# A Designed Minibinder Against the Cell Wall Protein CWP1

## Sequences and site

The target is CWP1, a cell wall protein from the yeast *Zygosaccharomyces rouxii*; the sequence used may be one domain of it. The binder is a 69-residue, three-helix minibinder.

Target sequence: MKFTCIVSTLLAIVYAASVSEEFKLLAYRTSDPLRYGTVYSQDKILYFGPDQPPLVGNLTSCGYLQFAEGDYAVVTRDGYLQRGSKKDAADGFSLKNGNLRYRDVNGFEAVHRDGKYLISTQNHKGGFVFFVKAQKVQSKVDAHDFRLTGACKLKTPSATLYSTS

Starting binder sequence: NELRAIKDEVEASGSPEEKEILRRSRDKAREMVQDLMASGIANLNPEERQQMFDDLIVFDYRSALEQLQ

Predicted structure:
Amino acid sequence: MKFTCIVSTLLAIVYAASVSEEFKLLAYRTSDPLRYGTVYSQDKILYFGPDQPPLVGNLTSCGYLQFAEGDYAVVTRDGYLQRGSKKDAADGFSLKNGNLRYRDVNGFEAVHRDGKYLISTQNHKGGFVFFVKAQKVQSKVDAHDFRLTGACKLKTPSATLYSTS
Amino acid sequence: NELRAIKDEVEASGSPEEKEILRRSRDKAREMVQDLMASGIANLNPEERQQMFDDLIVFDYRSALEQLQ
Repeated sequence: MKFTCIVSTLLAIVYAASVSEEFKLLAYRTSDPLRYGTVYSQDKILYFGPDQPPLVGNLTSCGYLQFAEGDYAVVTRDGYLQRGSKKDAADGFSLKNGNLRYRDVNGFEAVHRDGKYLISTQNHKGGFVFFVKAQKVQSKVDAHDFRLTGACKLKTPSATLYSTS
Repeated sequence: NELRAIKDEVEASGSPEEKEILRRSRDKAREMVQDLMASGIANLNPEERQQMFDDLIVFDYRSALEQLQ
């Protein structure tokens, strides 16, 4: 019966992952030399820097950061942020109090390389911590909080954080 | 210094909204520093932690005031 299929489709839509509103990614640090800027990309690598248009994206229900172009944030083995396919996408991004978090950490490290600052989720020698602000695309207002739902299964952090002995 | 000036101004002539914003900015800054330190992504000595805490309060307070405009 046609109505049964329609009801089933609507129920599937209700179970579809909720997504955050779209936001632009700004960056800030509490001290010089690079106090304010944006998160931008070049050649699929994410950078922190001044005078660049910020990336625009949103979060899916499991904390994937999807960019407006349709691709996703990826975290490399060494923690660096890049762009990639959904297959390789990192989970565990969230928004709280206007800041982007990764796995509940509200800070990122900037690492200077060839005149630009790479962005990492890990500590690196010579790096400095900064914060990523998520603002609504068309205003200076912080994007609303977005937390992971209980239906999502995040990948377990590295076993080196939890001793087996 | 910047935080001290803000505290003095809000105490002397701040509206109830400005006082509440400052309180929330302090709570937010505390959470940010605690989360950052627990993660191990930053290695800050006590003086650096205090300076970051103070700077985050100032930054958030000023950002929140702009949003009221």

All structures and binding effects described here are predicted by computation; none has been measured in a laboratory.

The site on the target combines a strand surface with neighbouring loops. The strands offer aromatic and aliphatic residues (Y28, Y36, F108, V129, F131) alongside basic ones (K96, R101, K133). The loops add T30, the stretch from D104 to G107, T121 to N123, and K140 to D142.

The binder meets this surface with helix 2, helix 3 and the loop between them. On helix 2, the K28 side chain hydrogen-bonds to the backbone of target N97, E31 pairs with target K96, and D35 pairs with target R101. M32 and L36 cover target F131, and L36 also reaches V129. S39 and the loop residue I41 sit against target V105. On helix 3, L56 lies over target Y28, T30 and F131, F59 meets Y28, Y36 and K133, and Q67 touches V141.

Each round below is compared with the current lead, which at first is the starting design.

## Round 1: S63E

The mutation S63E, on helix 3, comes out level with the current lead in the prediction, so the lead stays as it is. S63 makes only slight contact with target K133. E63 is little different, grazing K133 and Q135, while the contact between Q67 and target V141 disappears. The acid is probably not placed well enough to gain from the nearby lysine.

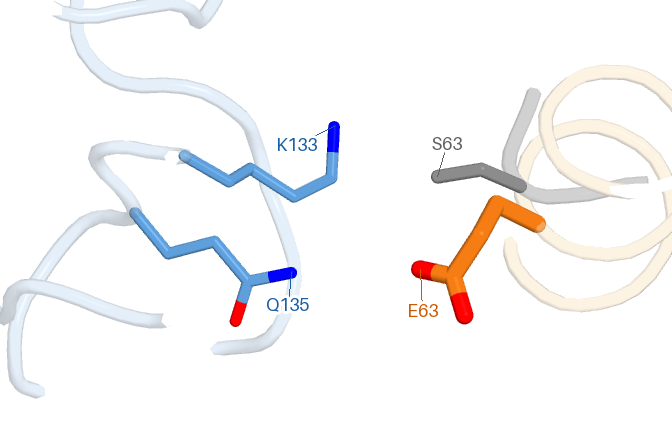
S63E in close-up, with the old side chain in gray, the new one in orange, and target residues K133 and Q135 in blue. In every panel, a dashed line is a polar contact in that particular model; the text goes by what most predictions agree on, which may be fewer bonds.

## Round 2: K28H/D35E/L56W

The mutations K28H, D35E and L56W together come out far behind in the prediction, and the lead is kept. In the lead, K28 bonds to the backbone of target N97, D35 pairs with R101, and L56 packs against Y28, T30 and F131. The model finds no dependable placement for the variant, so its new contacts cannot be described. Three contact positions change at once, and the loss cannot be assigned to any one.

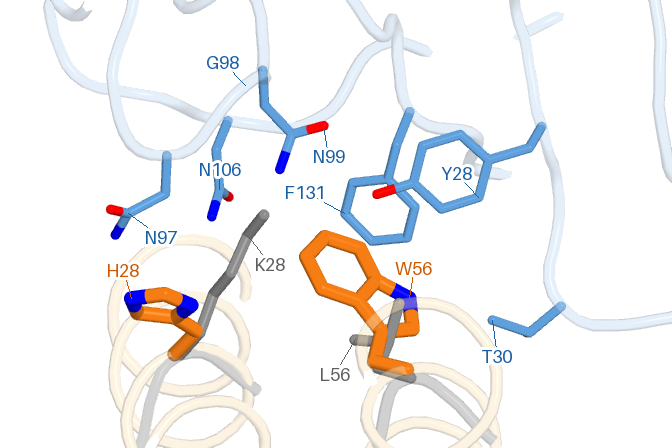
K28H and L56W laid onto the earlier design's pose, near target residues N97, Y28, T30 and F131.

## Round 3: S63D

The mutation S63D comes out ahead in the prediction and becomes the current lead. Where S63 has only a marginal contact with target K133, D63 forms a salt bridge with it. Opposite charges suit each other here, and the level result for S63E suggests that the shorter acid fits this spot better.

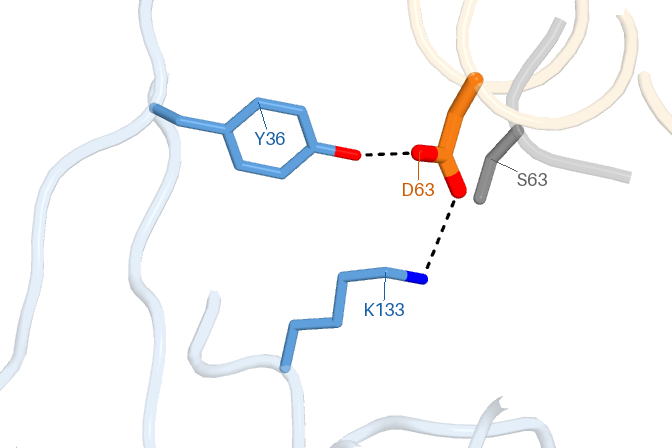
S63D in close-up, with target residues Y36 and K133.

## Round 4: L36A/S39P/D55E

The mutations L36A, S39P and D55E together come out far behind in the prediction, and the S63D design remains the lead. L36 gives up its packing on target V129, and A36 is left with a backbone-to-backbone hydrogen bond to N106. P39 trades V105 for Q122 and N123, while E55 only skims T30 and S31. The whole binder shifts, and I41 loses F108 and E109. Alanine's small side chain may leave the greasy patch poorly covered, but the three changes are not separated.

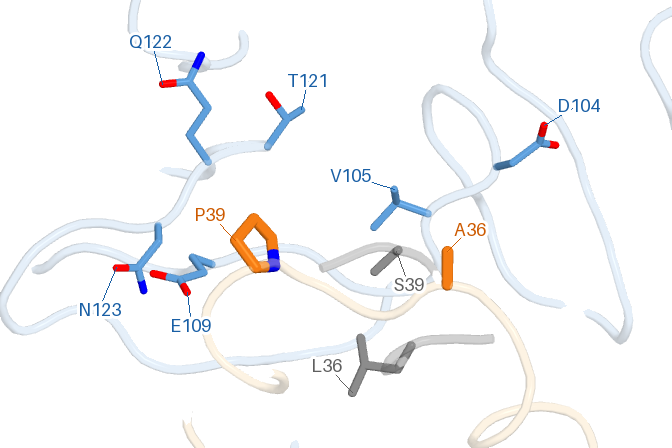
L36A and S39P, with the old binder laid onto the new pose, near target residues V105, Q122 and N123.

## Round 5: L36F/S39E/I41D

The mutations L36F, S39E and I41D together come out far behind in the prediction, leaving the lead unchanged. L36 packs on target V129, S39 on V105, and I41 on V105, F108, E109 and Q122, with I41's backbone also bonded to N123. No reliable pose emerges for the variant. An acid at 41 would sit near target E109, an unfavourable pairing of like charges that may contribute, though the other two changes could matter as much.

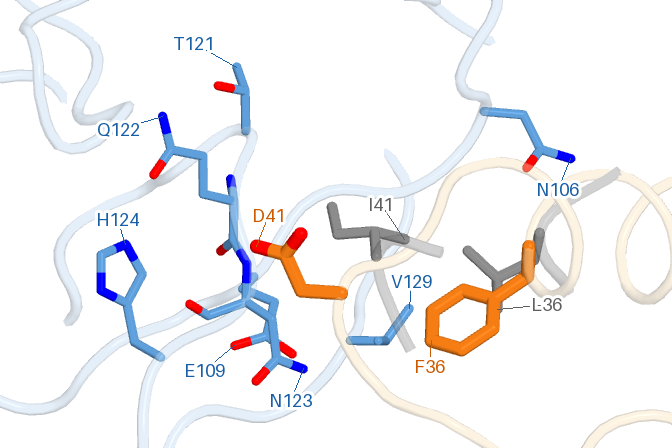
L36F and I41D laid onto the earlier design's pose, near target residues V129, E109 and N123.

## Round 6: K28P

The single mutation K28P comes out far behind in the prediction and is not carried forward. K28 packs on target N97 and bonds to its backbone. Proline has no side-chain group to make that bond, and it is also poorly tolerated within helices, so either effect could explain the loss. The predicted pose is too uncertain to tell them apart.

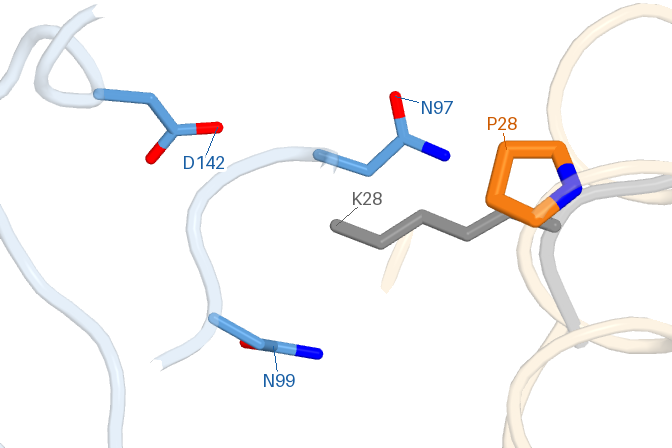
K28P laid onto the earlier design's pose, near target residues N97, N99 and D142.

## Round 7: L56F/D63E/Q67Y

The mutations L56F, D63E and Q67Y together come out far behind in the prediction, and the lead holds. They replace L56, which packs on target T30 and F131; D63, which is paired with K133; and Q67, whose side chain bonds to the backbone of K140. The model offers no trustworthy arrangement of the new side chains, and the combination does not show which change costs most.

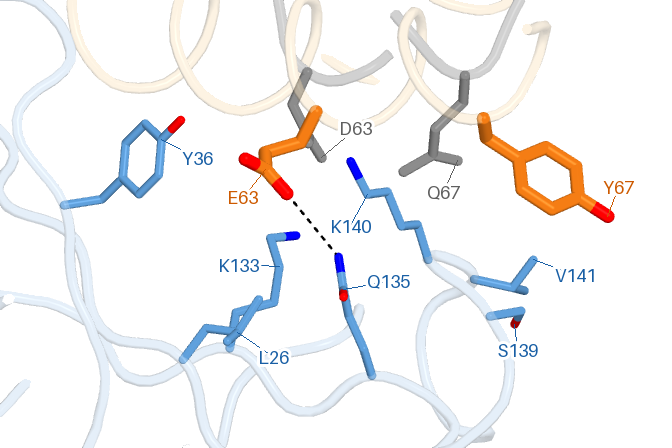
D63E and Q67Y in close-up, near target residues K133, K140 and V141.

## Round 8: D35N

The single mutation D35N comes out far ahead in the prediction and becomes the current lead. D35 has a salt bridge with target R101. N35 gives that up, packs on N106 and bonds through its side chain to the backbone of D104 and N106. E31 now pairs with R101 as well as K96, and M32 gains packing on N106. A neutral amide probably suits this polar stretch beside acidic D104 better than a second acid does.

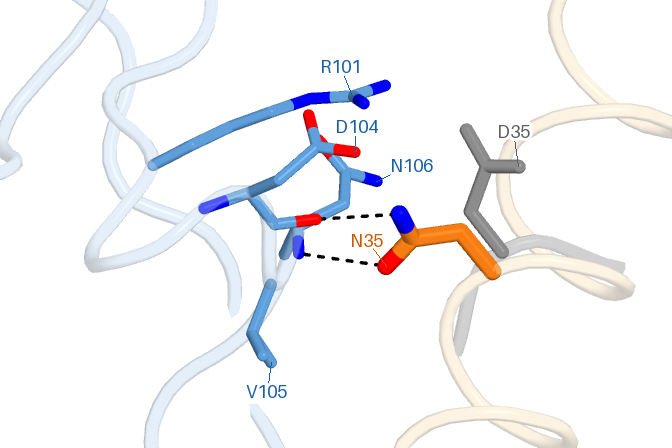
D35N in close-up, with target residues R101, D104, V105 and N106.

## Round 9: I41L

The mutation I41L comes out level in the prediction, so the D35N design stays in the lead. Both side chains pack on target V105, F108 and E109, and both residues keep the backbone hydrogen bond to N123. L41 exchanges T121 for G107 and Q122. The two are similar in size and greasiness, which probably explains the tie.

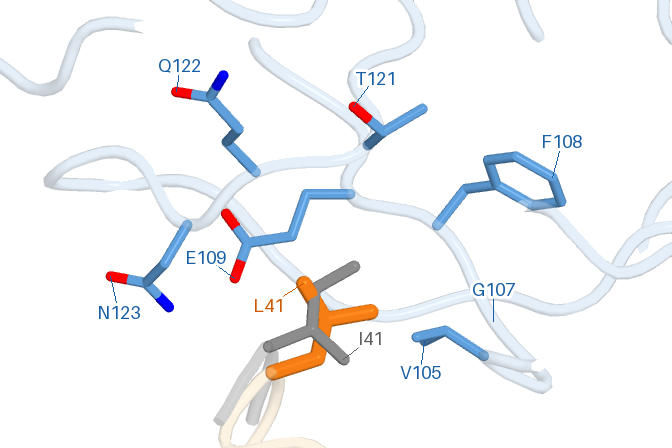
I41L in close-up, near target residues V105, F108, E109 and N123.

## Round 10: E31K/L36M/F59Y

The mutations E31K, L36M and F59Y together come out far behind in the prediction, and the lead is retained. E31 pairs with target K96 and R101, L36 packs on V129 and F131, and F59 packs on Y28 and Y36. The variant has no clear predicted pose. K31 would place a positive charge near two others, a likely penalty, but the effects of M36 and Y59 are not isolated.

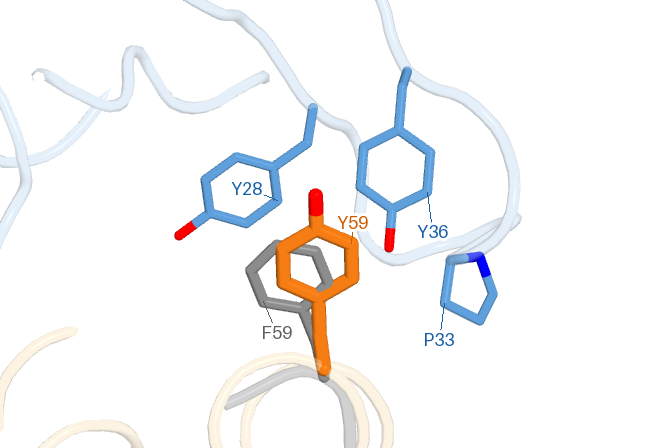
F59Y laid onto the earlier design's pose, near target residues Y28, P33 and Y36.

## Round 11: E31L/S39E/D63E

The mutations E31L, S39E and D63E together come out far behind in the prediction, and nothing is carried forward. E31L removes the acid facing target K96 and R101. S39E puts a larger, charged group where serine meets V105, and D63E lengthens the partner of K133. Again the model settles on no usable pose, and blame cannot be divided among the three.

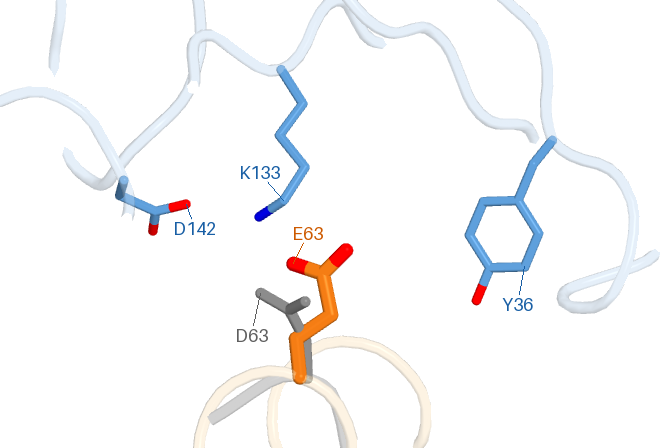
D63E laid onto the earlier design's pose, near target residues Y36, K133 and D142.

## Round 12: A5R/N35D/I41L

The mutations A5R, N35D and I41L together come out far behind in the prediction, so the lead keeps N35. D35 regains the salt bridge with target R101 but loses the bonds to the backbone of D104 and N106. E31 lets go of R101, M32 leaves N106, and L36 leaves F131. Since I41L alone is neutral and residue 5 has no steady target contact before or after, N35D is the likeliest cause, though A5R is never tested alone.

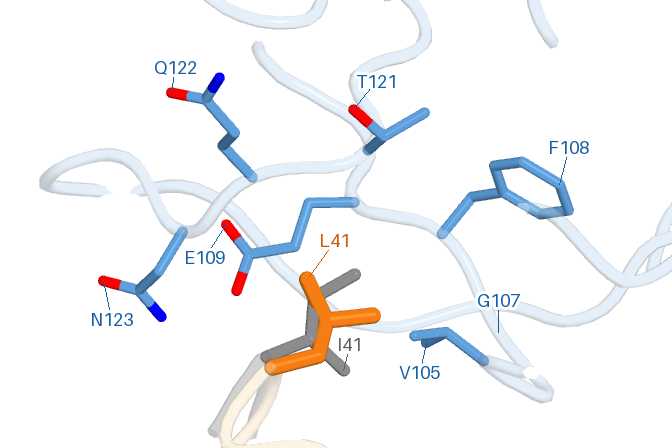
I41L in close-up within this variant, near target residues V105, F108, E109 and N123.

## Round 13: E31S

The single mutation E31S comes out far behind in the prediction, and the lead stands. E31 pairs with both target K96 and R101. Serine is smaller and uncharged, so it cannot answer either one, which probably accounts for the drop. The variant's own pose is not predicted clearly.

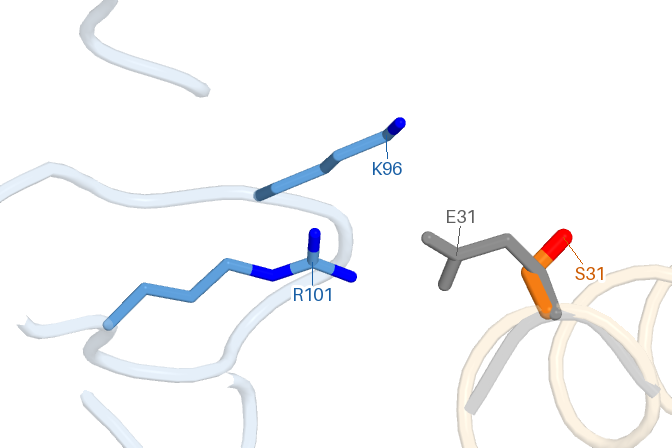
E31S laid onto the earlier design's pose, near target residues K96 and R101.

## Round 14: N1S/D8A/E17L

The mutations N1S, D8A and E17L together come out ahead in the prediction and form the new current lead. None of these positions, before or after, has a steady contact with the target. The one recorded gain is elsewhere: the Q67 side chain bonds to the backbone of target D142. The contacts do not clearly explain the improvement, and the three changes are not separated.

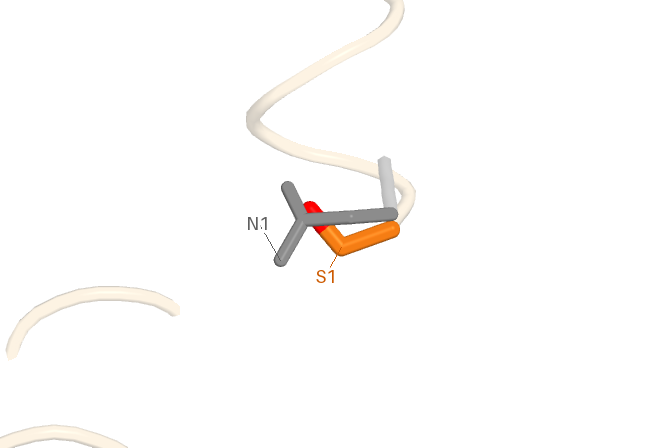
N1S in close-up, with no target residue near enough to be drawn.

## Round 15: L56Y

The single mutation L56Y comes out far behind in the prediction, and L56 stays. Y56 packs on target Y28 and hydrogen-bonds to N99, but the packing on T30 and F131 is gone. Around it, K28 leaves the N97 backbone to pair with D142, and D63 loses its salt bridge with K133. The bulkier, more polar side chain probably does not fit where leucine does, and the new bond does not make up for it.

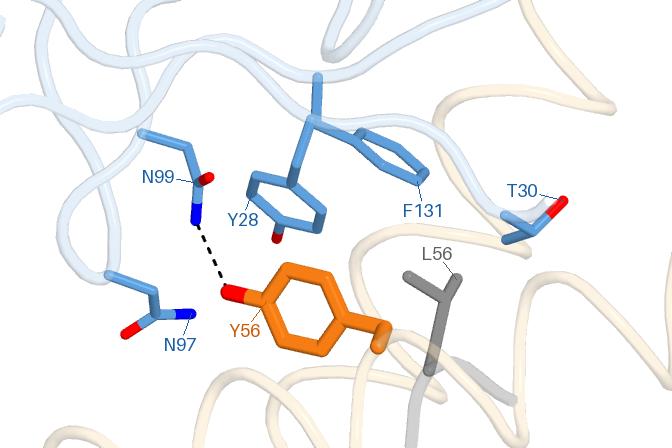
L56Y in close-up, near target residues Y28, T30, N99 and F131.

## Round 16: K28T/M32K/E66Y

The mutations K28T, M32K and E66Y together come out far behind in the prediction, and the lead is unchanged. K28 holds the N97 backbone, M32 packs on target N106 and F131, and E66 pairs with K140. No firm pose is predicted. M32K places a charge against greasy F131, and E66Y removes the acid facing K140; either may hurt, but they are not tested apart.

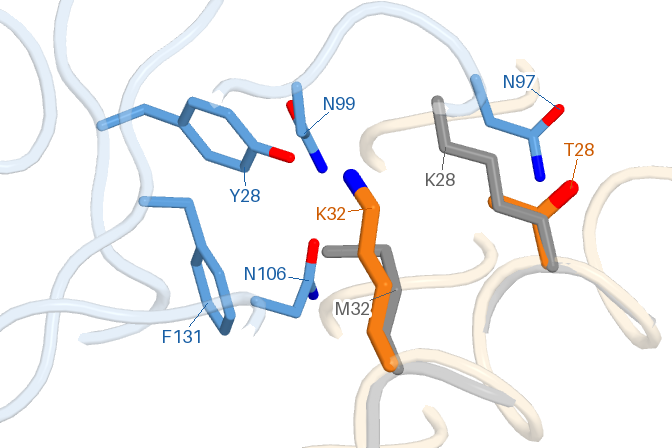
K28T and M32K laid onto the earlier design's pose, near target residues N97, N106 and F131.

## The final design

The overall best is the design from round 14. It carries S63D, D35N and N1S/D8A/E17L, and comes out far ahead of the starting design in the prediction.

Final binder sequence: SELRAIKAEVEASGSPLEKEILRRSRDKAREMVQNLMASGIANLNPEERQQMFDDLIVFDYRDALEQLQ

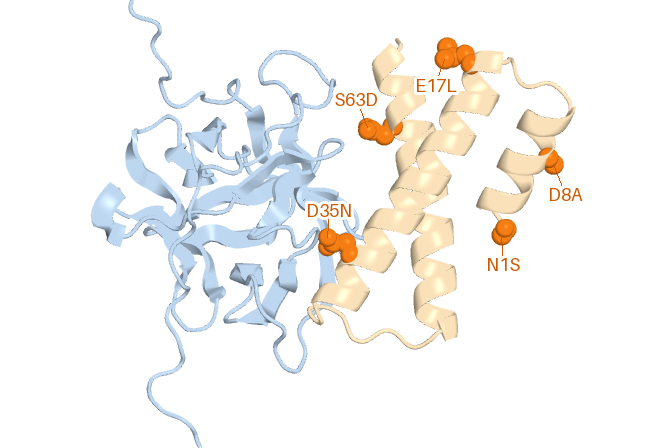
The whole final complex, with the target in pale blue, the binder in pale orange, and the side chains that differ from the start as orange spheres.

## What this target wants from a binder

The predictions favor a greasy centre ringed by well-placed polar and charged groups.

For the centre, they favor leucine at 56 over target T30 and F131; tyrosine there does badly alone, and tryptophan and phenylalanine do badly in combinations. L36, M32 and F59 also cover the greasy strand surface, and every variant changing them falls far behind, but always with other mutations. Position 41 accepts isoleucine or leucine; aspartate appears only in a losing combination.

For the charged edge, the clearest need is an acid at 31, facing target K96 and R101. Aspartate at 63 suits K133 better than serine or glutamate. E66 faces K140, though its importance is untested alone.

At 35, a neutral asparagine that bonds to the target backbone at D104 and N106 is favored over aspartate, even though aspartate can pair with R101. At 28, lysine holds the N97 backbone; proline is clearly disfavored, while histidine and threonine are seen only in losing combinations.

What to avoid, then, is losing the acid at 31, putting proline at 28, or trading leucine at 56 for tyrosine. S39, D55 and Q67 are best left alone for now, since their changes are never isolated. Residues away from the interface can matter too, for reasons the contacts do not show.